# Reading a minibinder's interface with a Corynebacterium phosphoesterase domain

The starting design is a 63-residue minibinder that rests its helix and neighboring strands against surface loops of its target, a calcineurin-like phosphoesterase domain-containing protein from Corynebacterium.

Target: MPNHAAAPILVVADIHLGRKQHGDKKTGPGIDWALDTLQRGAEAGARHLVMLGDVIDRKRFTEATYGEVTRFFARGLELFDTVVFIAGNHDVHHDLTAVIPEGVIVAKQEPQTIRTGGWALHTAAVEVDRDPRELVARFPTPIEKVPNLGLLHTSVTGEFSNNPCLPCTQEELAALGYGAWLLGHVHERITLADAPFAGWVGMGRAYLAAADGTAVQVADL

Starting design: MRRYYLIDAADPRNYEEHYFYNDQDVYDFLDDRDIEILDWDSEHERYIVEDKDGKPGFVVEVR

Co-folded model of the target and the binder:
Amino acid sequence: MPNHAAAPILVVADIHLGRKQHGDKKTGPGIDWALDTLQRGAEAGARHLVMLGDVIDRKRFTEATYGEVTRFFARGLELFDTVVFIAGNHDVHHDLTAVIPEGVIVAKQEPQTIRTGGWALHTAAVEVDRDPRELVARFPTPIEKVPNLGLLHTSVTGEFSNNPCLPCTQEELAALGYGAWLLGHVHERITLADAPFAGWVGMGRAYLAAADGTAVQVADL
Amino acid sequence: MRRYYLIDAADPRNYEEHYFYNDQDVYDFLDDRDIEILDWDSEHERYIVEDKDGKPGFVVEVR
């Protein structure tokens, strides 16, 4: 039987569709960047997409912005075998049920494992803005013989944000023994650990998570 | 943390001092106050803002 390596996962976070650019000051990357990033990820060999929270802004939106959310996910479904949406603290201000196409896996608000394409994805969605739940202690131990990826829209300790969101510590993340942690919520790309990797994707940036056996390698797209 | 002022544009002696990590915190703070960002003034490196009553203001980092 062939031993197929798990295909890479494209991970994006904090697109904040609806935010306006103000002069030379960028406040969000926009739908054109988002769609281009999906294309680039697919061309780089990714077969799975994770939208790691805050696809839409809690306040800065119009009717057209909901259309952009639909376009983003619809394009994701055209390009990728799996599309996972993990709601962030801005997304919970919206009812996206009718906006997100069928076929997108919408993560539960409790710790869960999503098995896809030879991966084990461990995650939980935000349920409320400023979500105080300390969920990482309830995440499962790694699934044997597959790459395990932790995915959370989190402030961690809050060192880099005044808005708490699913708080935890790097020590708790590391103790679970996953191959990597990719994080949303903090808009700056900050690395908490190199091996195994733990860090925020960052607004206007994307990561590729690639399996090397059960190990996970994280690279900038 | 970096120091920011929220300044009343009509009376700049009337200001609030706040500490934020970055612009993300500035946006979150303004959202919580229903203060709209109207523009970015690149010459003075400040946000031009307006509260829900239409009162003009600035948000600027103080080095």

Acidic binder residues face target K25, R58, K59 and R60, while binder Y21, Q24 and D25 meet the target loops spanning E159–N162 and H185–H187. All structures and binding effects here are computed estimates, with no experimental test behind them.

## Round 1

Q: Binder loop residue Y21 lies against target E159, F160, S161 and N162. What does Y21S do?

A: The variant underperforms the starting design in silico and is dropped. It has no reliable pose, perhaps because serine is too small to cover this target loop.

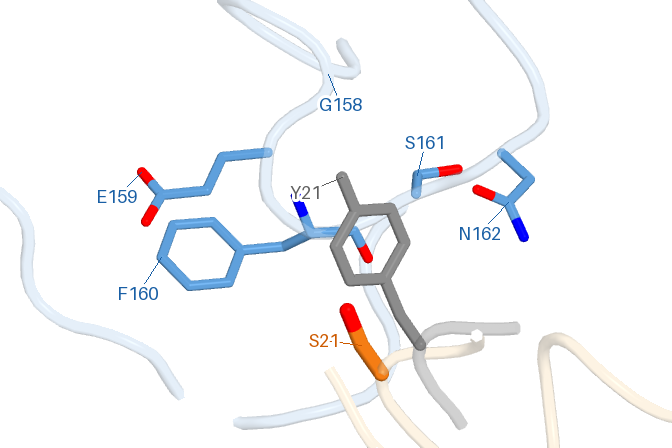
Y21S beside target E159–N162, with the old side chain gray, the new one orange and target residues blue. These views use one predicted model apiece and draw its polar contacts as dashes; the text goes by what most predictions agree on, which may be fewer bonds.

## Round 2

Q: On the binder helix, D23 pairs with target K25, Q24 hydrogen-bonds to the backbone of target H185 and H187, and D25 to target N162. How does D23T+Q24I+D25H fare?

A: It is predicted to bind more weakly, so the starting design stays. Its placement is uncertain. Lost polar interactions are a plausible cause, though no single substitution can be blamed.

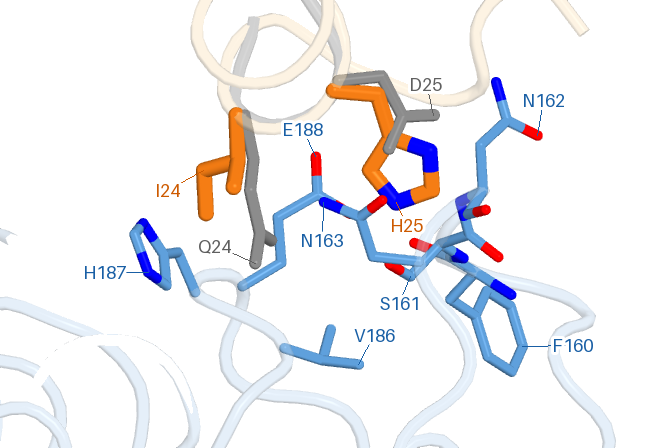
Q24I+D25H laid onto the earlier pose, near target N162 and H187.

## Round 3

Q: Binder W40, on strand 3, leans on target K25. What follows from W40H?

A: Predicted binding is about the same, and W40 stays. Histidine touches target H22 and K25 and hydrogen-bonds to target D24, possibly making up for its smaller ring.

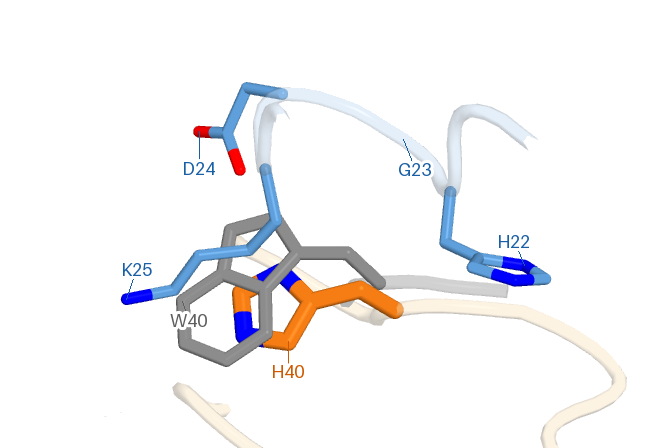
W40H beside target H22, D24 and K25.

## Round 4

Q: Binder M1, at the N-terminus, only grazes target N162. What is the effect of M1R?

A: M1R outperforms the starting design in silico and becomes the best design so far. R1 hydrogen-bonds to target N162, probably helped by arginine's combination of long reach and a hydrogen-donating tip.

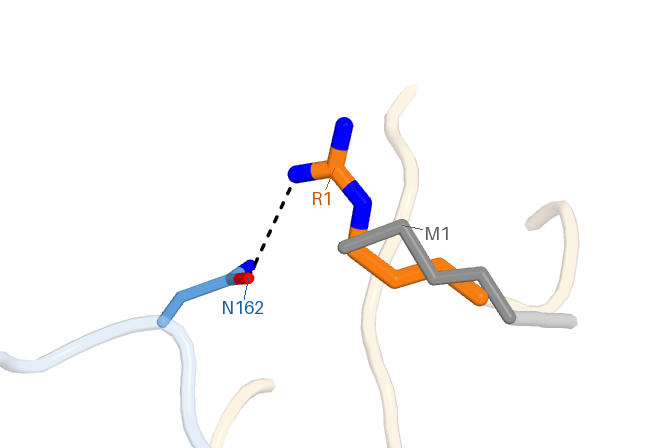
M1R beside target N162.

## Round 5

Q: Binder Q24 bonds to the backbone of target H185 and H187, and D25 to target N162. What happens with Q24N+D25E?

A: The pair is predicted to bind far more weakly and is discarded. E25 still bonds to target N162, and N24 to target H187, but Q24's backbone bonds disappear, as does binder N22's bond to target F160. Side-chain length seems to matter at one or both positions.

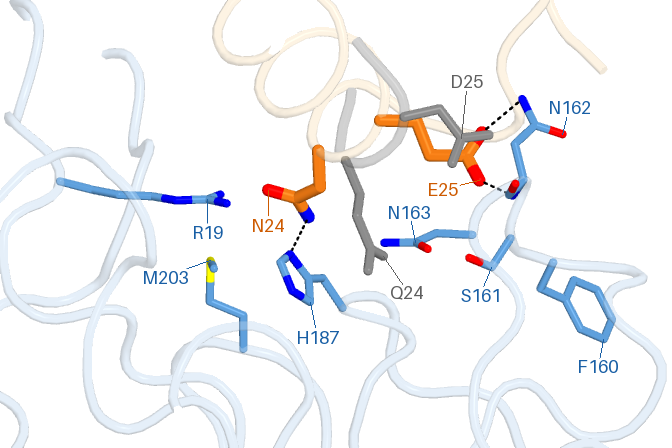
Q24N+D25E near target R19, N162 and H187.

## Round 6

Q: Binder Y27, on the helix, rests against target T27. How does Y27N compare?

A: It roughly ties the best design so far in silico and is not adopted. N27 hardly reaches target T27, suggesting that the ring's packing contributes little.

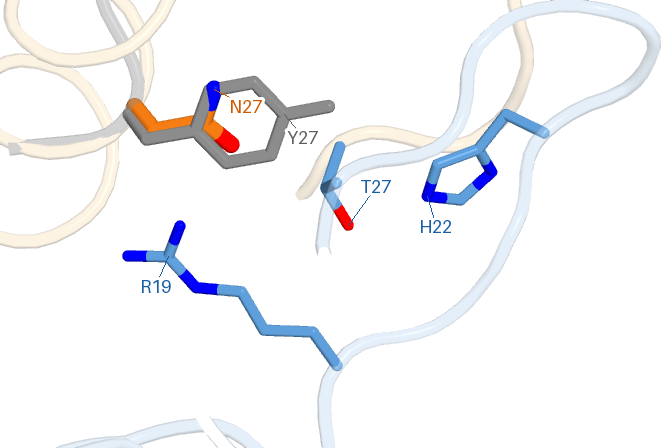
Y27N near target R19, H22 and T27.

## Round 7

Q: Binder loop residue D11 has no lasting target contact. What does D11N change?

A: Predicted binding holds level, and D11 remains. N11 makes no lasting contact either, so this charge probably lies too far away to matter.

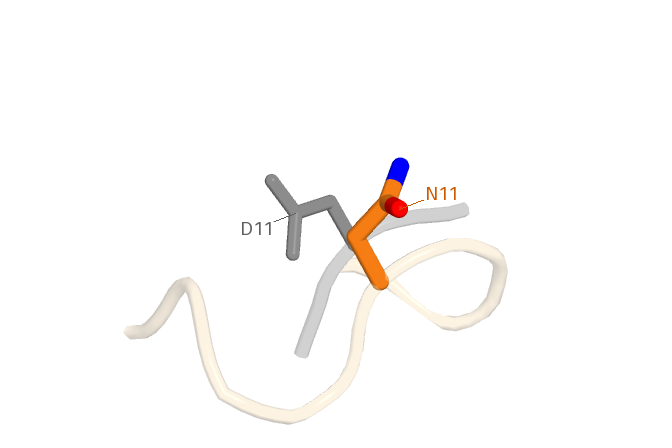
D11N, with no target residue close enough to draw.

## Round 8

Q: Binder Y21 covers target E159–N162. Helix residue D31 forms salt bridges with target R58 and R60 and a backbone bond to target K59, but sits near the like-charged target D57. What does Y21F+D31N do?

A: It underperforms in silico and is set aside. F21 preserves the packing, while N31 touches target R58 and K59 without those polar bonds. Losing the charge may cost more than relieving repulsion gains, although the missing tyrosine hydroxyl could also contribute.

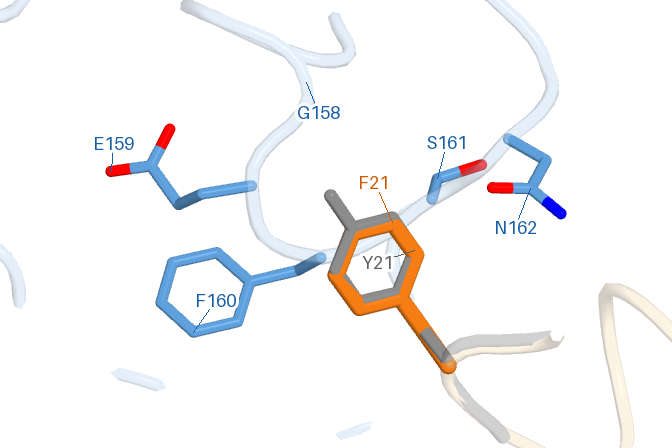
Y21F beside target E159–N162.

## Round 9

Q: Binder R1 bonds to target N162, loop residue D34 pairs with target K59, and E36 on strand 3 has no steady partner. How does R1V+D34E+E36M fare?

A: Predicted binding is far weaker, and none is kept. No dependable pose emerges. Valine cannot supply arginine's side-chain hydrogen bond, but the other substitutions may share the blame.

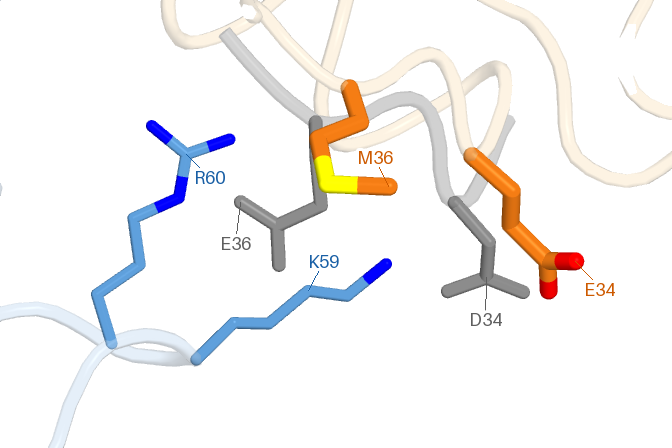
D34E+E36M near target K59 and R60.

## Round 10

Q: Binder Q24 reaches the backbone of target H185 and H187. What does Q24T do alone?

A: It underperforms by a wide margin in silico, so Q24 stays. T24 touches target H187 and M203 and bonds through its backbone to target R19. Glutamine's hydrogen bonds vanish, along with those from binder N22 and D25 to target F160 and N162. Threonine is probably too short, and new contacts elsewhere do not compensate.

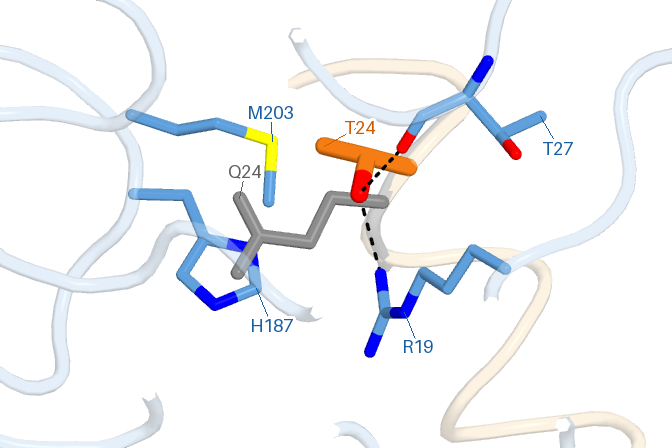
Q24T near target R19, H187 and M203, with the old binder laid onto the new pose.

## Round 11

Q: Binder F20 on strand 2 brushes target N162, Y21 covers target E159–N162, and helix residue D32 pairs with target R58. What comes of F20N+Y21Q+D32E?

A: The variant is predicted to bind more weakly and is dropped. The binder shifts, Q21 has no steady contact, and N20 and E32 merely brush target N162, with position 32's salt bridge gone. Together with round 1, this suggests that position 21 benefits from a ring.

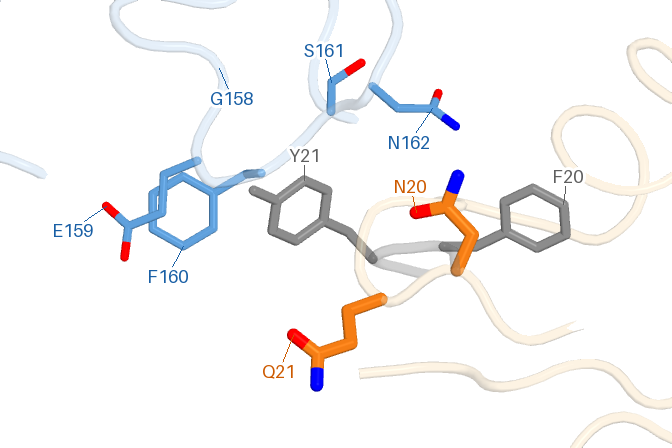
F20N+Y21Q beside target E159–N162.

## Round 12

Q: Binder D25 bonds to target N162's backbone and side chain, while L38 on strand 3 skims target H22. What about D25E+L38A?

A: This pair heavily underperforms in silico and is rejected. Its pose is unresolved. As in round 5, glutamate may be too long for this site, though D25E is not isolated in either case.

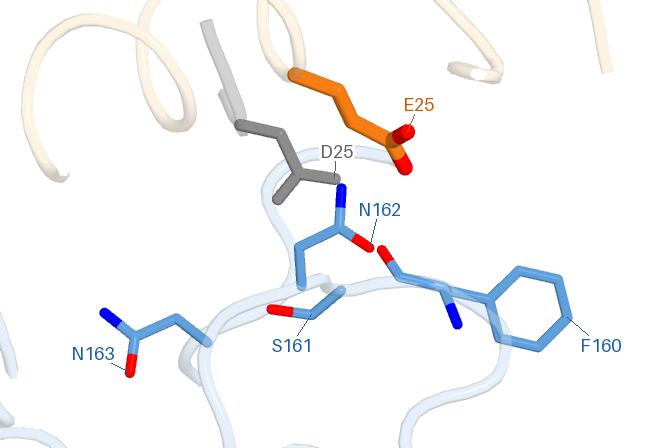
D25E beside target S161, N162 and N163.

## Round 13

Q: Binder R1 hydrogen-bonds to target N162. How does R1N compare?

A: It is predicted to bind much more weakly, so R1 remains. N1 only grazes target E159, while binder Y21's packing and a D25 hydrogen bond at target N162 are lost. Asparagine apparently lacks the reach to support this cluster.

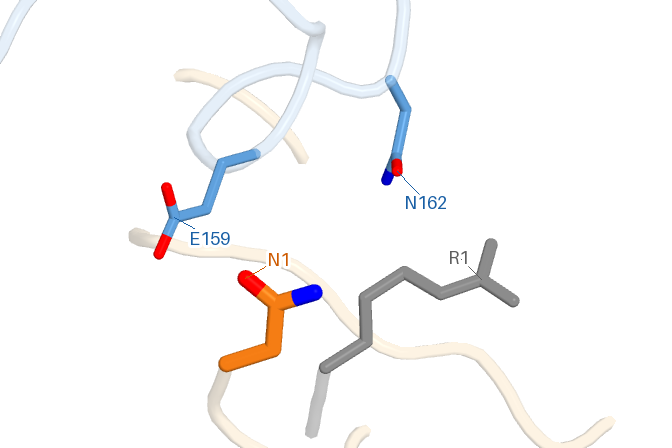
R1N near target E159 and N162.

## Round 14

Q: Binder D32 pairs with target R58, loop residue I35 brushes target R60, and D39 on strand 3 skims target H22 and G23. What does D32T+I35V+D39F do?

A: It underperforms sharply in silico and is discarded. No trustworthy pose explains why, although removing acids near a basic surface is a plausible cost.

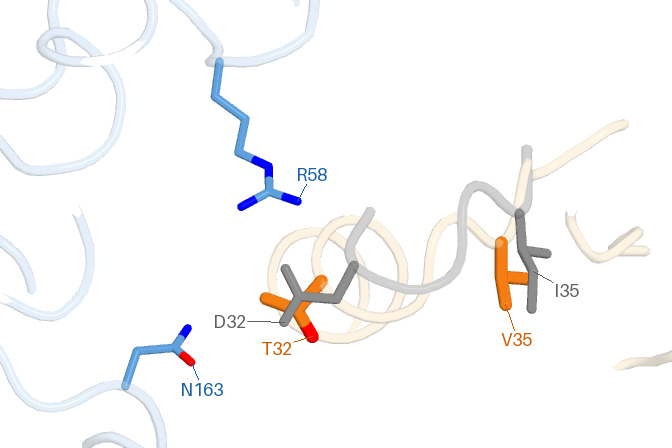
D32T+I35V near target R58 and N163.

## Round 15

Q: Binder R1 bonds to target N162, D23 pairs with target K25, and I37 on strand 3 rests on target H22. How does R1H+D23W+I37H fare?

A: Far weaker binding is predicted, and the best design so far stands. The variant cannot be placed reliably. Each substitution alters an existing contact, so any could be responsible.

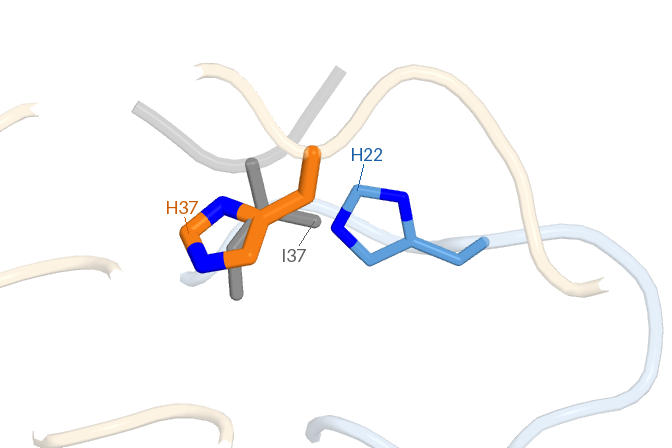
I37H beside target H22.

## Round 16

Q: Binder Y27 lies against target T27, and E50 on strand 4 has no steady contact. What follows from Y27N+E50K?

A: The pair is predicted to bind more tightly, and both join M1R in the best design so far. N27 now nestles against target R60, hydrogen-bonding through backbone and side chain, while binder D31 loses its salt bridge to target R58. Because Y27N alone is neutral, E50K appears to matter, alone or in combination. K50 has no steady contact to explain how.

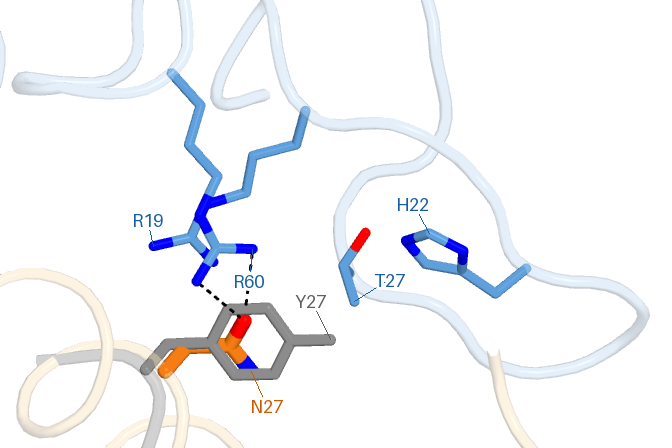
Y27N near target T27 and R60.

## Round 17

Q: Binder R1 bonds to target N162, helix residue L30 grazes target R60, and Y47 on strand 4 leans on target K25. What does R1P+L30F+Y47V do?

A: It greatly underperforms in silico and is dropped. With no convincing pose, the lost hydrogen-bond donor, added helix bulk and missing tyrosine ring all remain possible causes.

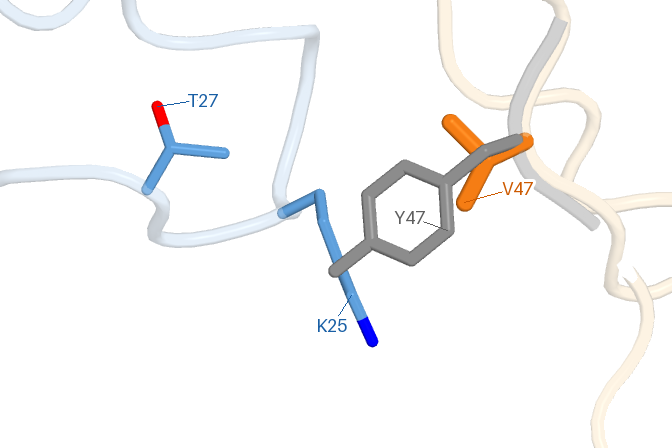
Y47V laid onto the earlier pose, near target K25 and T27.

## Round 18

Q: Binder L30 brushes target R60, while K52 in a loop and K55 on strand 5 lack steady contacts. How does L30M+K52P+K55R compare?

A: It outperforms the best design so far in silico and is kept. M30 still only brushes target R60, and P52 and R55 gain no steady partners, so contacts do not explain the result. Proline might stiffen its loop.

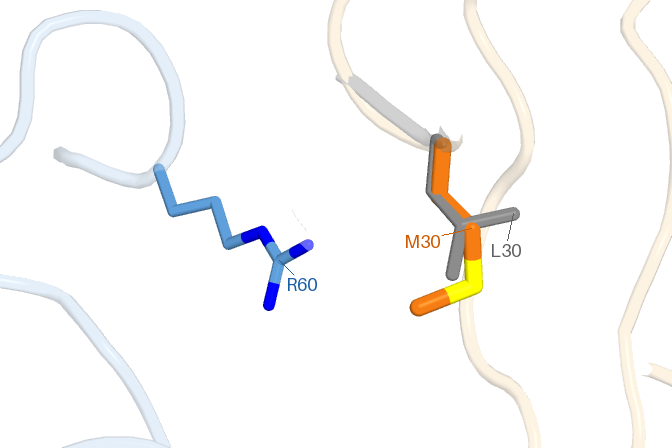
L30M beside target R60.

## What this target wants

The best design overall carries M1R+Y27N+L30M+E50K+K52P+K55R. It is predicted to bind far more tightly than the start, with a confidently modeled interface.

Final design: RRRYYLIDAADPRNYEEHYFYNDQDVNDFMDDRDIEILDWDSEHERYIVKDPDGRPGFVVEVR

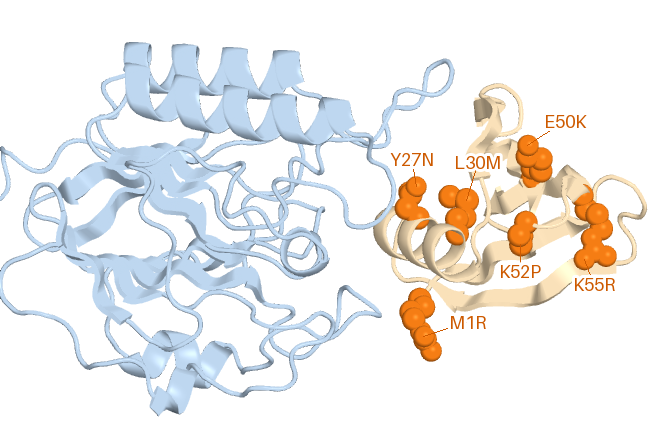
The final complex, with the target pale blue, the binder pale orange and substituted side chains as orange spheres.

The predictions favor polar side chains of the appropriate length. Binder Q24 reaches the backbone of target H185 and H187, while R1, D25 and the Y19 backbone converge on target N162. Alongside them, binder N22 bonds to target F160's backbone and an aromatic ring at position 21 covers the same loop.

The favored designs also keep acids at binder positions 23, 31, 32 and 34, facing target K25, R60, R58 and K59 respectively, although the evidence comes from combined substitutions. Binder N27 engages target R60 when accompanied by K50. Binder I37, W40 and Y47 cover target H22 and K25, and position 40 tolerates histidine.

The clearest substitutions to avoid in silico are Q24T, R1N and Y21S, each of which shortens a contacting side chain. Lengthening binder D25 or neutralizing the interface acids also looks unfavorable, with less certainty.